The target is Cupin, from an Acidobacteriota bacterium.

Target sequence: MMSRKIVAGSRALIAQVYLKQGALVPLHAHESEQLTYVLQGSLRVVVDGEEAIVRAGEVVHIPSGIAHQAEALADTLELDVFSPVREDWLVDRLDGDG

Starting minibinder sequence: MKKFSFDEDNGDLEKALLLALKFLAKAMKSDDVSDEDLEELVEALIKLVELMASGGPDEDDIRETAEELEEVMEKIEEEEEN

Structure prediction before any mutation:
């Protein structure tokens, strides 16, 4: 359903994420503010109860701590930028100090 | 929630953000771009995000950040051409 490539600096984490059509990112929130840039496909996002369709060529900004969810309406390639770094993505994803 | 589009008339910081994100996405797919240069691009993006969060940077800050971003993107483009 989903795959990721992650690049992390000292102040931000960037992920390229591929979602198959119908993939659901369930409602959640995190301290990091987020920019989500859709490269291909489209997402239905709900941010603080407000729905928007984010298509290829569009970016959505999700403020720190605001609950959001997303559904891939097609096979979707997106770039996510998080600031500050989402430590949970580094630890939970790559368990073991590699 | 704020949504930005390349098809809209955006302010200077929003334009720079959109261009840098598009460029980063392309660079992440390339085998020719080093992780080191990708990290450098990320650092320039962090500076831009910090400016957007500051709530009204002056024209000199905007210009300096845009120039830094352009320099990094040109460096990466040269790597991809070679």
């Amino acid at each position: 359903m989903m795959s990721r490539k992650i690049v992390a600096g000292s102040r931000a984490l960037i992920a390229q994420v591929y979602l198959k059509q119908g993939a659901l990112v369930p409602l959640h929130a995190h301290e990091s503010e987020q920019l989500t840039y859709v490269l291909q496909g489209s997402l239905r996002v709900v941010v603080d109860g407000e729905e928007a369709i984010v298509r290829a060529g569009e970016v959505v900004h999700i403020p720190s701590g605001i609950a959001h969810q997303a559904e891939a309406l097609a096979d979707t390639l997106e770039l996510d930028v998080f600031s500050p770094v989402r430590e949970d993505w580094l630890v939970d994803r790559l368990d073991g100090d590699g | 929630m704020k949504k930005f589009s390349f098809d809209e008339d955006n302010g200077d910081l929003e334009k720079a953000l959109l261009l840098a994100l598009k460029f980063l996405a392309k660079a992440m797919k390339s085998d020719d771009v080093s992780d080191e240069d990708l990290e450098e691009l990320v650092e320039a993006l962090i500076k831009l995000v910090e400016l957007m969060a500051s709530g009204g940077p002056d024209e000199d800050d905007i210009r300096e950040t845009a120039e830094e971003l352009e320099e990094v993107m040109e460096k990466i483009e040269e790597e991809e051409e070679n």

The structures and binding effects described here are computed predictions, not measurements.

The first variant carries a single replacement, K to R at position 22, in the binder's first helix. Predicted binding is unchanged, so the starting design remains the template, the design to which each variant is compared. The template's own pose is too uncertain to show what K22 does. In the variant, R22 only grazes the target's Y37. Both side chains are long and positively charged, so a similar result is unsurprising.

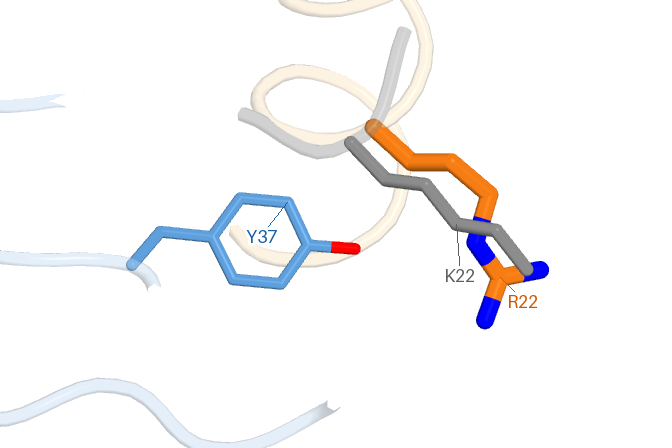
K to R at position 22, with the old side chain in gray, the new one in orange and the target's Y37 in blue. These views use one predicted model apiece and draw its polar contacts as dashes; a bond that most other predictions lack is treated as absent in the text.

Two replacements come next: K to L at position 2, in the binder's first strand, and K to P at position 22. Together they leave predicted binding unchanged, and the template stays as it is. Neither the old nor the new residues have a dependable modelled position, so there are no contacts from which to explain the result. P is usually a poor fit inside a helix, but no cost appears in this pair.

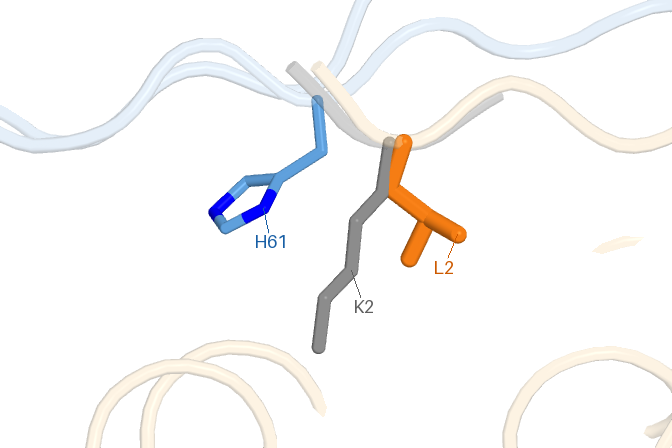
K to L at position 2, shown with the target's H61.

At position 43, in the binder's second helix, E is replaced by M. The variant is predicted to stabilize the complex, and it becomes the new template. E43 has no reliable modelled contacts to compare with, but M43 lies against R11, in a loop of the target. Because this is the only replacement, the gain belongs to it. It cannot come from charge pairing, since M is neutral; a plausible reason is that its flexible, nonpolar chain suits the long carbon portion of R11.

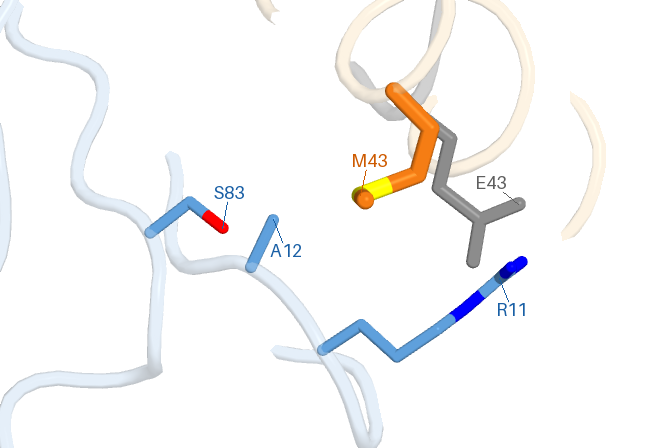
E to M at position 43, shown with the target's R11, A12 and S83.

The replacement of E by D at position 39, also in the second helix, is predicted to destabilize the complex, so the template is kept. In the template, the side chain of E39 hydrogen-bonds to the backbone of the target's S10, R11 and A12 and rests on G9. D39 keeps the contact with G9 but loses all three backbone hydrogen bonds. The charge is the same, so the shorter reach of D probably matters. Elsewhere, binder residue M28 gains a contact with the target's A15, while D35 loses one with V7.

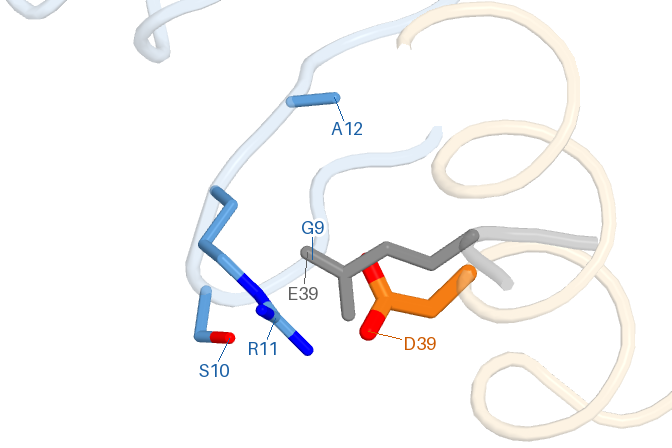
E to D at position 39, shown with the target's G9, S10, R11 and A12.

With K to F at position 22, predicted binding is unchanged and the template is retained. K22 has only a slight contact with the target's Y37, and F22 does no better, despite being aromatic like its neighbor. This position probably lies too far out for its chemistry to count for much. Two other changes accompany the replacement: the backbone of binder residue M28 gains a hydrogen bond to the target's K5, and S5 of the binder loses one to E58.

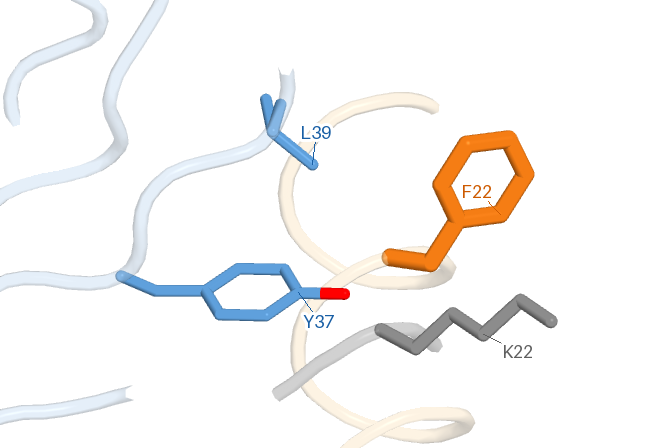
K to F at position 22, shown with the target's Y37 and L39.

F to M at position 4, in the first strand, is combined with L to Y at position 17, in the first helix. Predicted binding is reduced, and the template does not change. M4 preserves what F4 does: it pairs backbone to backbone with the target's V59 and packs against that residue. Y17 exchanges a faint contact with V59 for firmer packing on L35. The hydrogen bond from binder residue S5 to the target's E58 disappears, but the same loss accompanies K to F at position 22 without a penalty. The contacts therefore do not account for the decline.

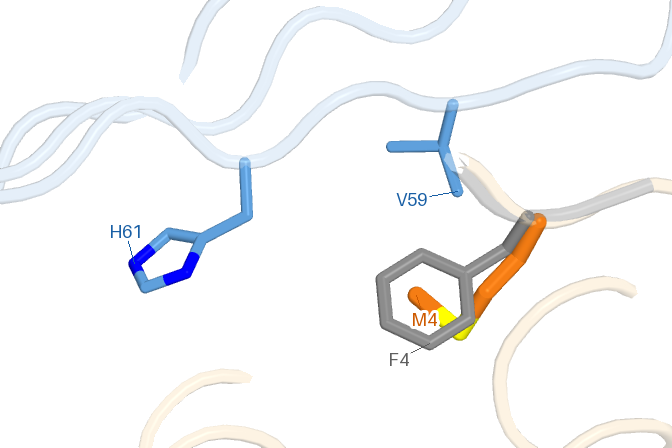
F to M at position 4, shown with the target's V59 and H61.

Three replacements follow: F to R at position 4, A to E at position 25 and V to T at position 42. The combination is predicted to destabilize the complex, and the template stands. In the template, F4 pairs with and packs on the target's V59, A25 sits against L39, and V42 covers A12, I14 and V81. None of these contacts can be traced in the variant, whose pose is unreliable. Placing charged or more polar groups against largely nonpolar neighbors is a likely problem, though the three effects cannot be separated.

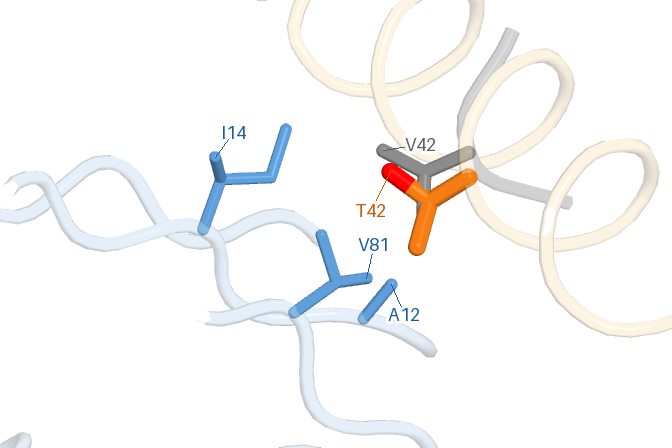
V to T at position 42, shown with the target's A12, I14 and V81.

K to Q at position 3, E to L at position 39 and V to E at position 42 are made together. Predicted binding is reduced, leaving the template in place. K3, in the first strand, forms a salt bridge with the target's E58, and its side chain hydrogen-bonds to the backbone of I53, although the similarly charged R55 is close by. E39 holds the backbone of S10, R11 and A12, while V42 packs on A12, I14 and V81. The variant has no dependable pose in which these contacts survive. The set removes charge where it is used and adds it where the surroundings are greasy, a mismatch that may explain the loss without identifying the main culprit.

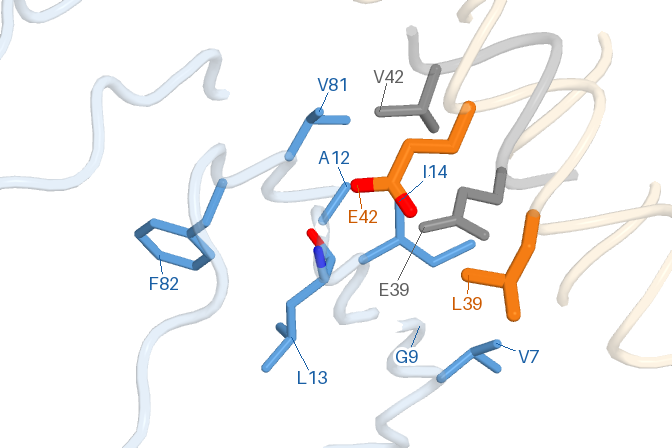
V to E at position 42 and E to L at position 39, shown with target residues including G9, A12, I14 and V81.

The next combination is K to N at position 2, L to I at position 17 and M to Q at position 28. It is predicted to destabilize the complex, so the template is not replaced. N2 retains the backbone pairing with the target's H61, and L17 has only a slight contact with V59 to lose. M28, in the first helix, packs on I14 and L79; Q28 keeps I14 but gives up L79. The more polar side chain may be less suited to this nonpolar spot, but the blame cannot be assigned to it alone. The binder's F6 gains a contact with Y37, and S5 loses its hydrogen bond to E58.

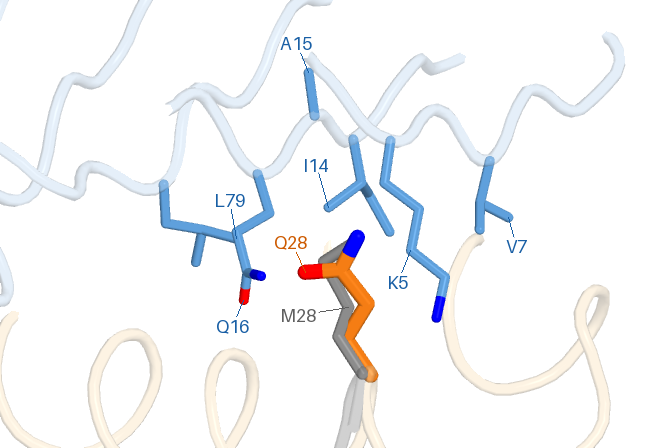
M to Q at position 28, shown with target residues including K5, I14 and L79.

K to Q at position 29, in the first helix, is paired with I to L at position 46, in the second. Predicted binding is improved, and the variant becomes the new template with both replacements. K29 merely brushes the target's Q16, and Q29 has no steady contact. I46 packs on E33, V81 and S83, whereas L46 rests on L35 and V81. The new set of neighbors is more nonpolar, which may favor L, but the pair does not show which replacement matters. Binder residue E50 also no longer sits near the like-charged E33. L38 gains packing on V7, and M28 trades its contact with L79 for a backbone hydrogen bond to K5.

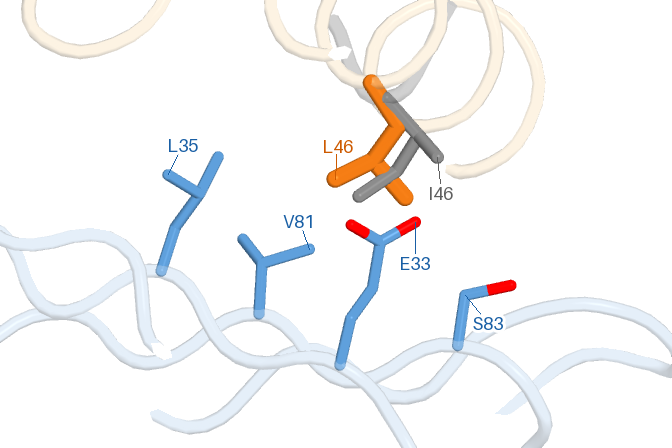
I to L at position 46, shown with the target's E33, L35, V81 and S83.

In the following variant, M becomes W at position 28 and M becomes Q at position 43. The pair is predicted to destabilize the complex severely, and the template is kept. M28 packs on the target's V7 and I14 while its backbone hydrogen-bonds to K5; M43 lies along R11. Neither position has a reliable contact after the change. W is much bulkier than M and may not fit between the helix and the target, but Q43 changes at the same time, so the cause remains open.

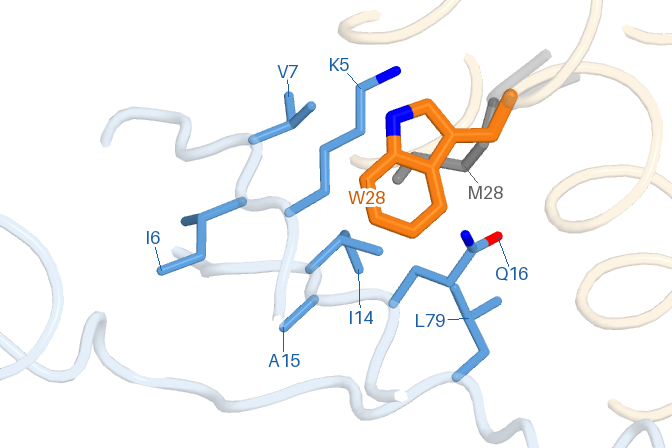
M to W at position 28, shown with target residues including K5, V7, I14 and L79.

K to L at position 3 is joined by D to L at position 35, in the second helix. Predicted binding is unchanged, and the template carries on. L3 gives up the salt bridge with the target's E58 and the hydrogen bond to the backbone of I53, but packs on V54 and V60 instead. L35 moves from V7 to A8 and G9. New nonpolar contacts may therefore offset the lost polar ones. Other contacts are redistributed too: binder residues L18, A25 and M28 gain packing on Y37, L79 and A15, while M28's backbone bond to K5, L38's contact with V7 and L46's with V81 are lost.

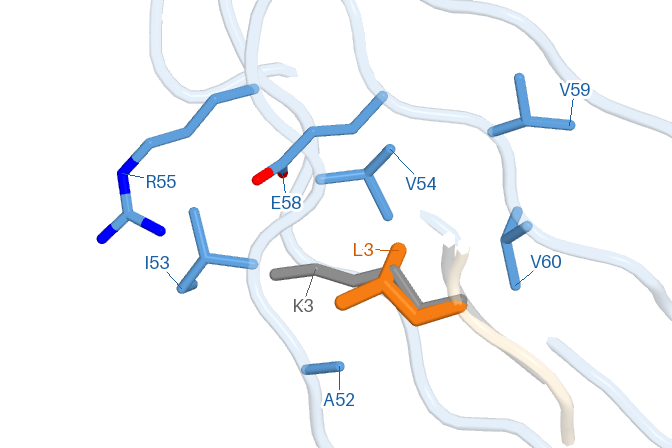
K to L at position 3, shown with target residues including I53, V54, E58 and V60.

Next come K to Y at position 3, E to T at position 39 and L to H at position 46. This variant is predicted to be far weaker than the template, which is retained. K3 still has its salt bridge with the target's E58. E39 now has one with R11 as well as its hydrogen bonds to the backbone of S10, R11 and A12, and L46 packs on L35 and V81. No dependable pose preserves any of this. Losing two charged partners and a nonpolar side chain together could plausibly be costly, but the shares are unknown.

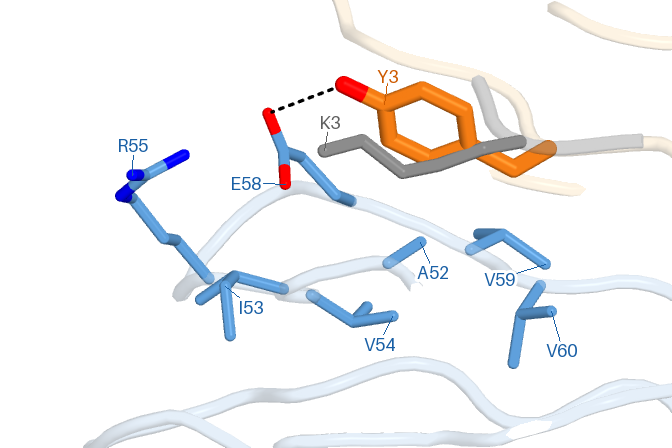
K to Y at position 3, shown with target residues including I53, R55, E58 and V60.

L to R at position 21, in the first helix, is tested with E to W at position 39. The complex is predicted to be strongly destabilized, and the template remains. L21 packs on the target's Y37 and V59, while E39 makes its salt bridge with R11 and its hydrogen bonds to the loop backbone. Neither set of contacts is dependable in the variant. The replacements put charge into a nonpolar contact and remove it from a salt bridge, so either could contribute.

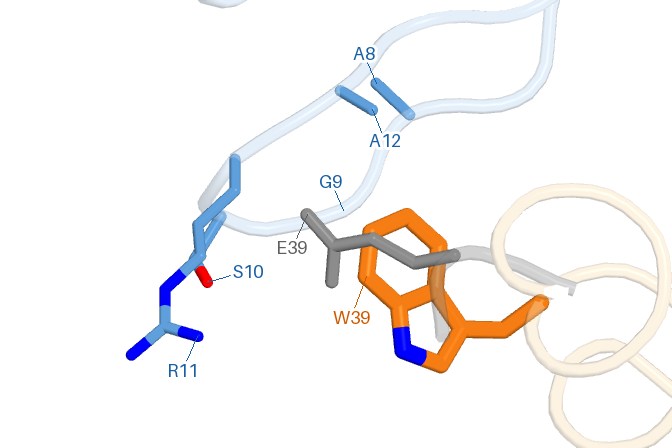
E to W at position 39, shown with the target's A8, G9, S10, R11 and A12.

L to Q at position 17 and V to I at position 42 make up the next variant. Predicted binding is greatly reduced, and the template does not change. L17 has no steady contact with the target to lose. V42 packs on I14 and V81, and I42 is just as nonpolar, only slightly larger. The variant has no reliable pose, and the template's contacts do not explain so large a drop from such modest replacements.

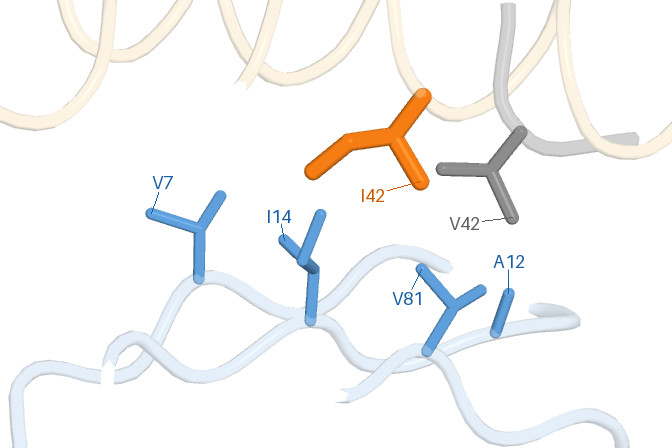
V to I at position 42, shown with the target's V7, A12, I14 and V81.

Three replacements are made near the two ends of the interface: F to I at position 4, F to D at position 6, in a loop, and E to D at position 40, in the second helix. Predicted binding is improved, and all three enter the new template. I4 retains the backbone pairing and packing that F4 has with the target's V59. F6 scarcely meets G57, whereas D6 packs on it. E40 has no steady contact, but D40 forms a salt bridge with R11. That added charge pairing is a reasonable partial explanation, though the variant does not isolate it. There are some costs: binder residue D7 comes near the like-charged E58, L18 loses V59, and L46 loses V81.

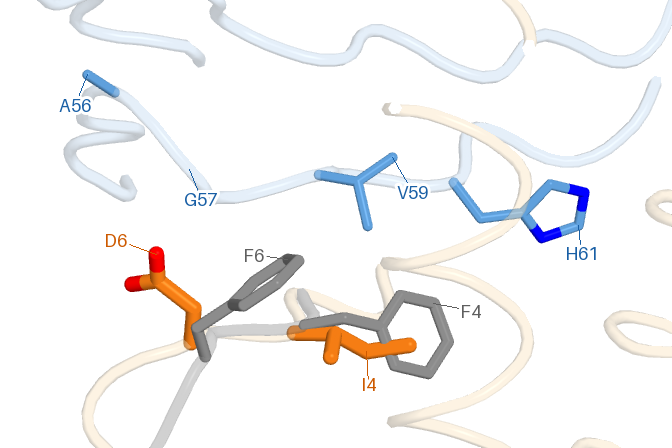
F to I at position 4 and F to D at position 6, shown with the target's A56, G57, V59 and H61.

Replacing L with F at position 18, in the first helix, leaves predicted binding unchanged, so the template is kept. L18 lightly touches the target's Y37, G57 and V59; F18 packs more fully on Y37, E58 and V59. The larger aromatic surface gains contact but no predicted benefit. Around it, D6 exchanges its packing on G57 for backbone pairing with the same residue, D7 moves away from E58, K3 packs on E58, and L46 regains V81.

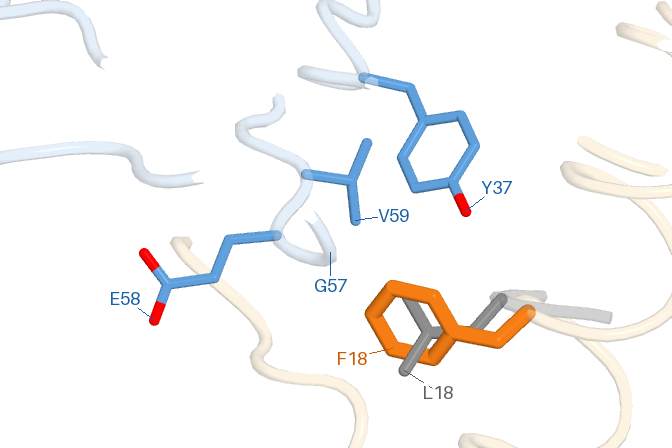
L to F at position 18, shown with the target's Y37, G57, E58 and V59.

L to V at position 17 is combined with L to F at position 46. Predicted binding holds level, and the template is not replaced. V17 loses only faint contacts with the target's L35 and V59. F46 spreads from E33 and L35 to Q34, V81, F82 and S83 as well, so the position seems to accept a larger nonpolar group without rewarding it. Binder residue L18 gains V59, M28 swaps V7 for Q16, and D7 is no longer close to E58.

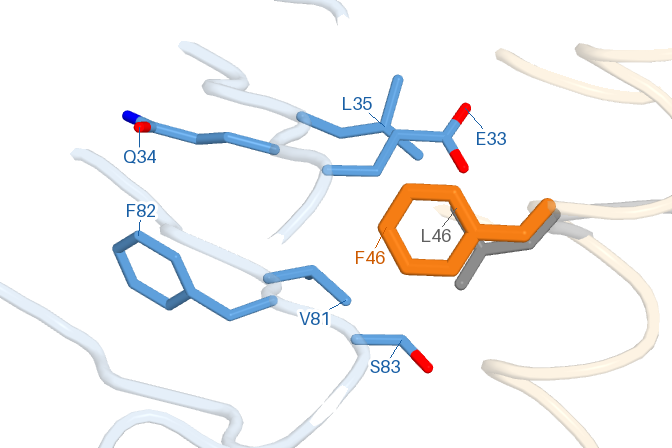
L to F at position 46, shown with target residues including E33, L35, V81 and F82.

K to F at position 2 is made with L to M at position 38, in the second helix. Predicted binding is again unchanged, and the template stands. F2 preserves the backbone pairing with the target's H61 and adds packing on that residue. M38 keeps L38's contact with V7, as might be expected of another flexible, nonpolar side chain. The extra contact at H61 brings no predicted gain.

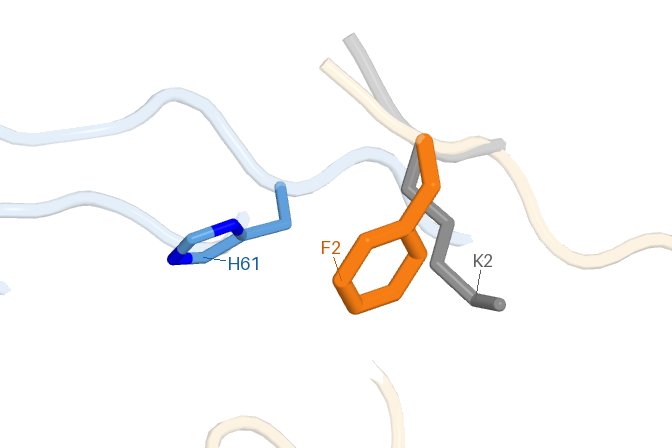
K to F at position 2, shown with the target's H61.

The best design overall is therefore the template carrying M43, Q29, L46, I4, D6 and D40. It is predicted to bind far better than the starting design, and its modelled interface is now well defined.

Final minibinder sequence: MKKISDDEDNGDLEKALLLALKFLAKAMQSDDVSDEDLEDLVMALLKLVELMASGGPDEDDIRETAEELEEVMEKIEEEEEN

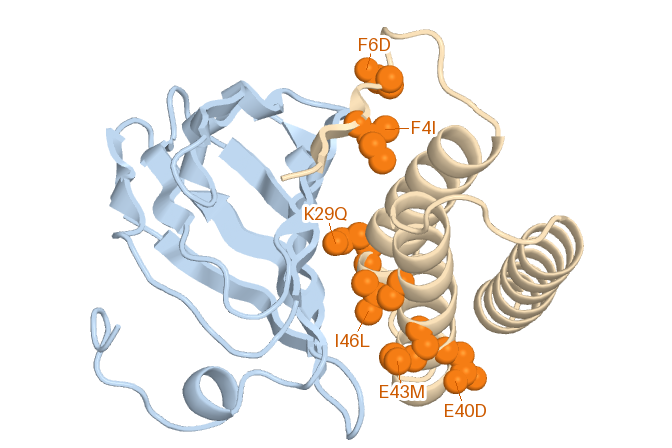
The whole final complex, with the target in pale blue, the binder in pale orange and the side chains that differ from the start as orange spheres.

What this target wants, as far as the predictions show, is a binder that combines an edge strand, a nonpolar helical face and a few well-placed acids. The first strand pairs through its backbone with the target's V59 and H61. Position 4 favors a nonpolar side chain on V59, with I present in the best design. Position 2 is more permissive, since its pairing with H61 persists with K, N or F. K3 offers a salt bridge to E58, but L is tolerated there alongside another replacement, so the charge looks useful rather than essential.

Along the helices, the predictions favor nonpolar residues at 21, 25, 28, 42 and 46, facing target residues such as V7, I14, Y37, L39, V59, L79 and V81. Charged or more polar replacements at these positions appear only in weakened variants, always in combination. Size may matter as well: A suits position 25, M position 28 and V position 42, while position 46 accepts L or F.

The loop from G9 to A12 calls for a different chemistry. E39 reaches its backbone and pairs with R11, and the shorter D alone weakens predicted binding. M43 beside R11 is the clearest single gain, and D40 may add a second salt bridge. Position 22, by contrast, has little influence and is better left for other design needs. The main things to avoid are charge within the nonpolar helical face, loss of E39, and the assumption that more contact means tighter binding: larger side chains at 2, 18 and 46 gain contacts without any predicted improvement.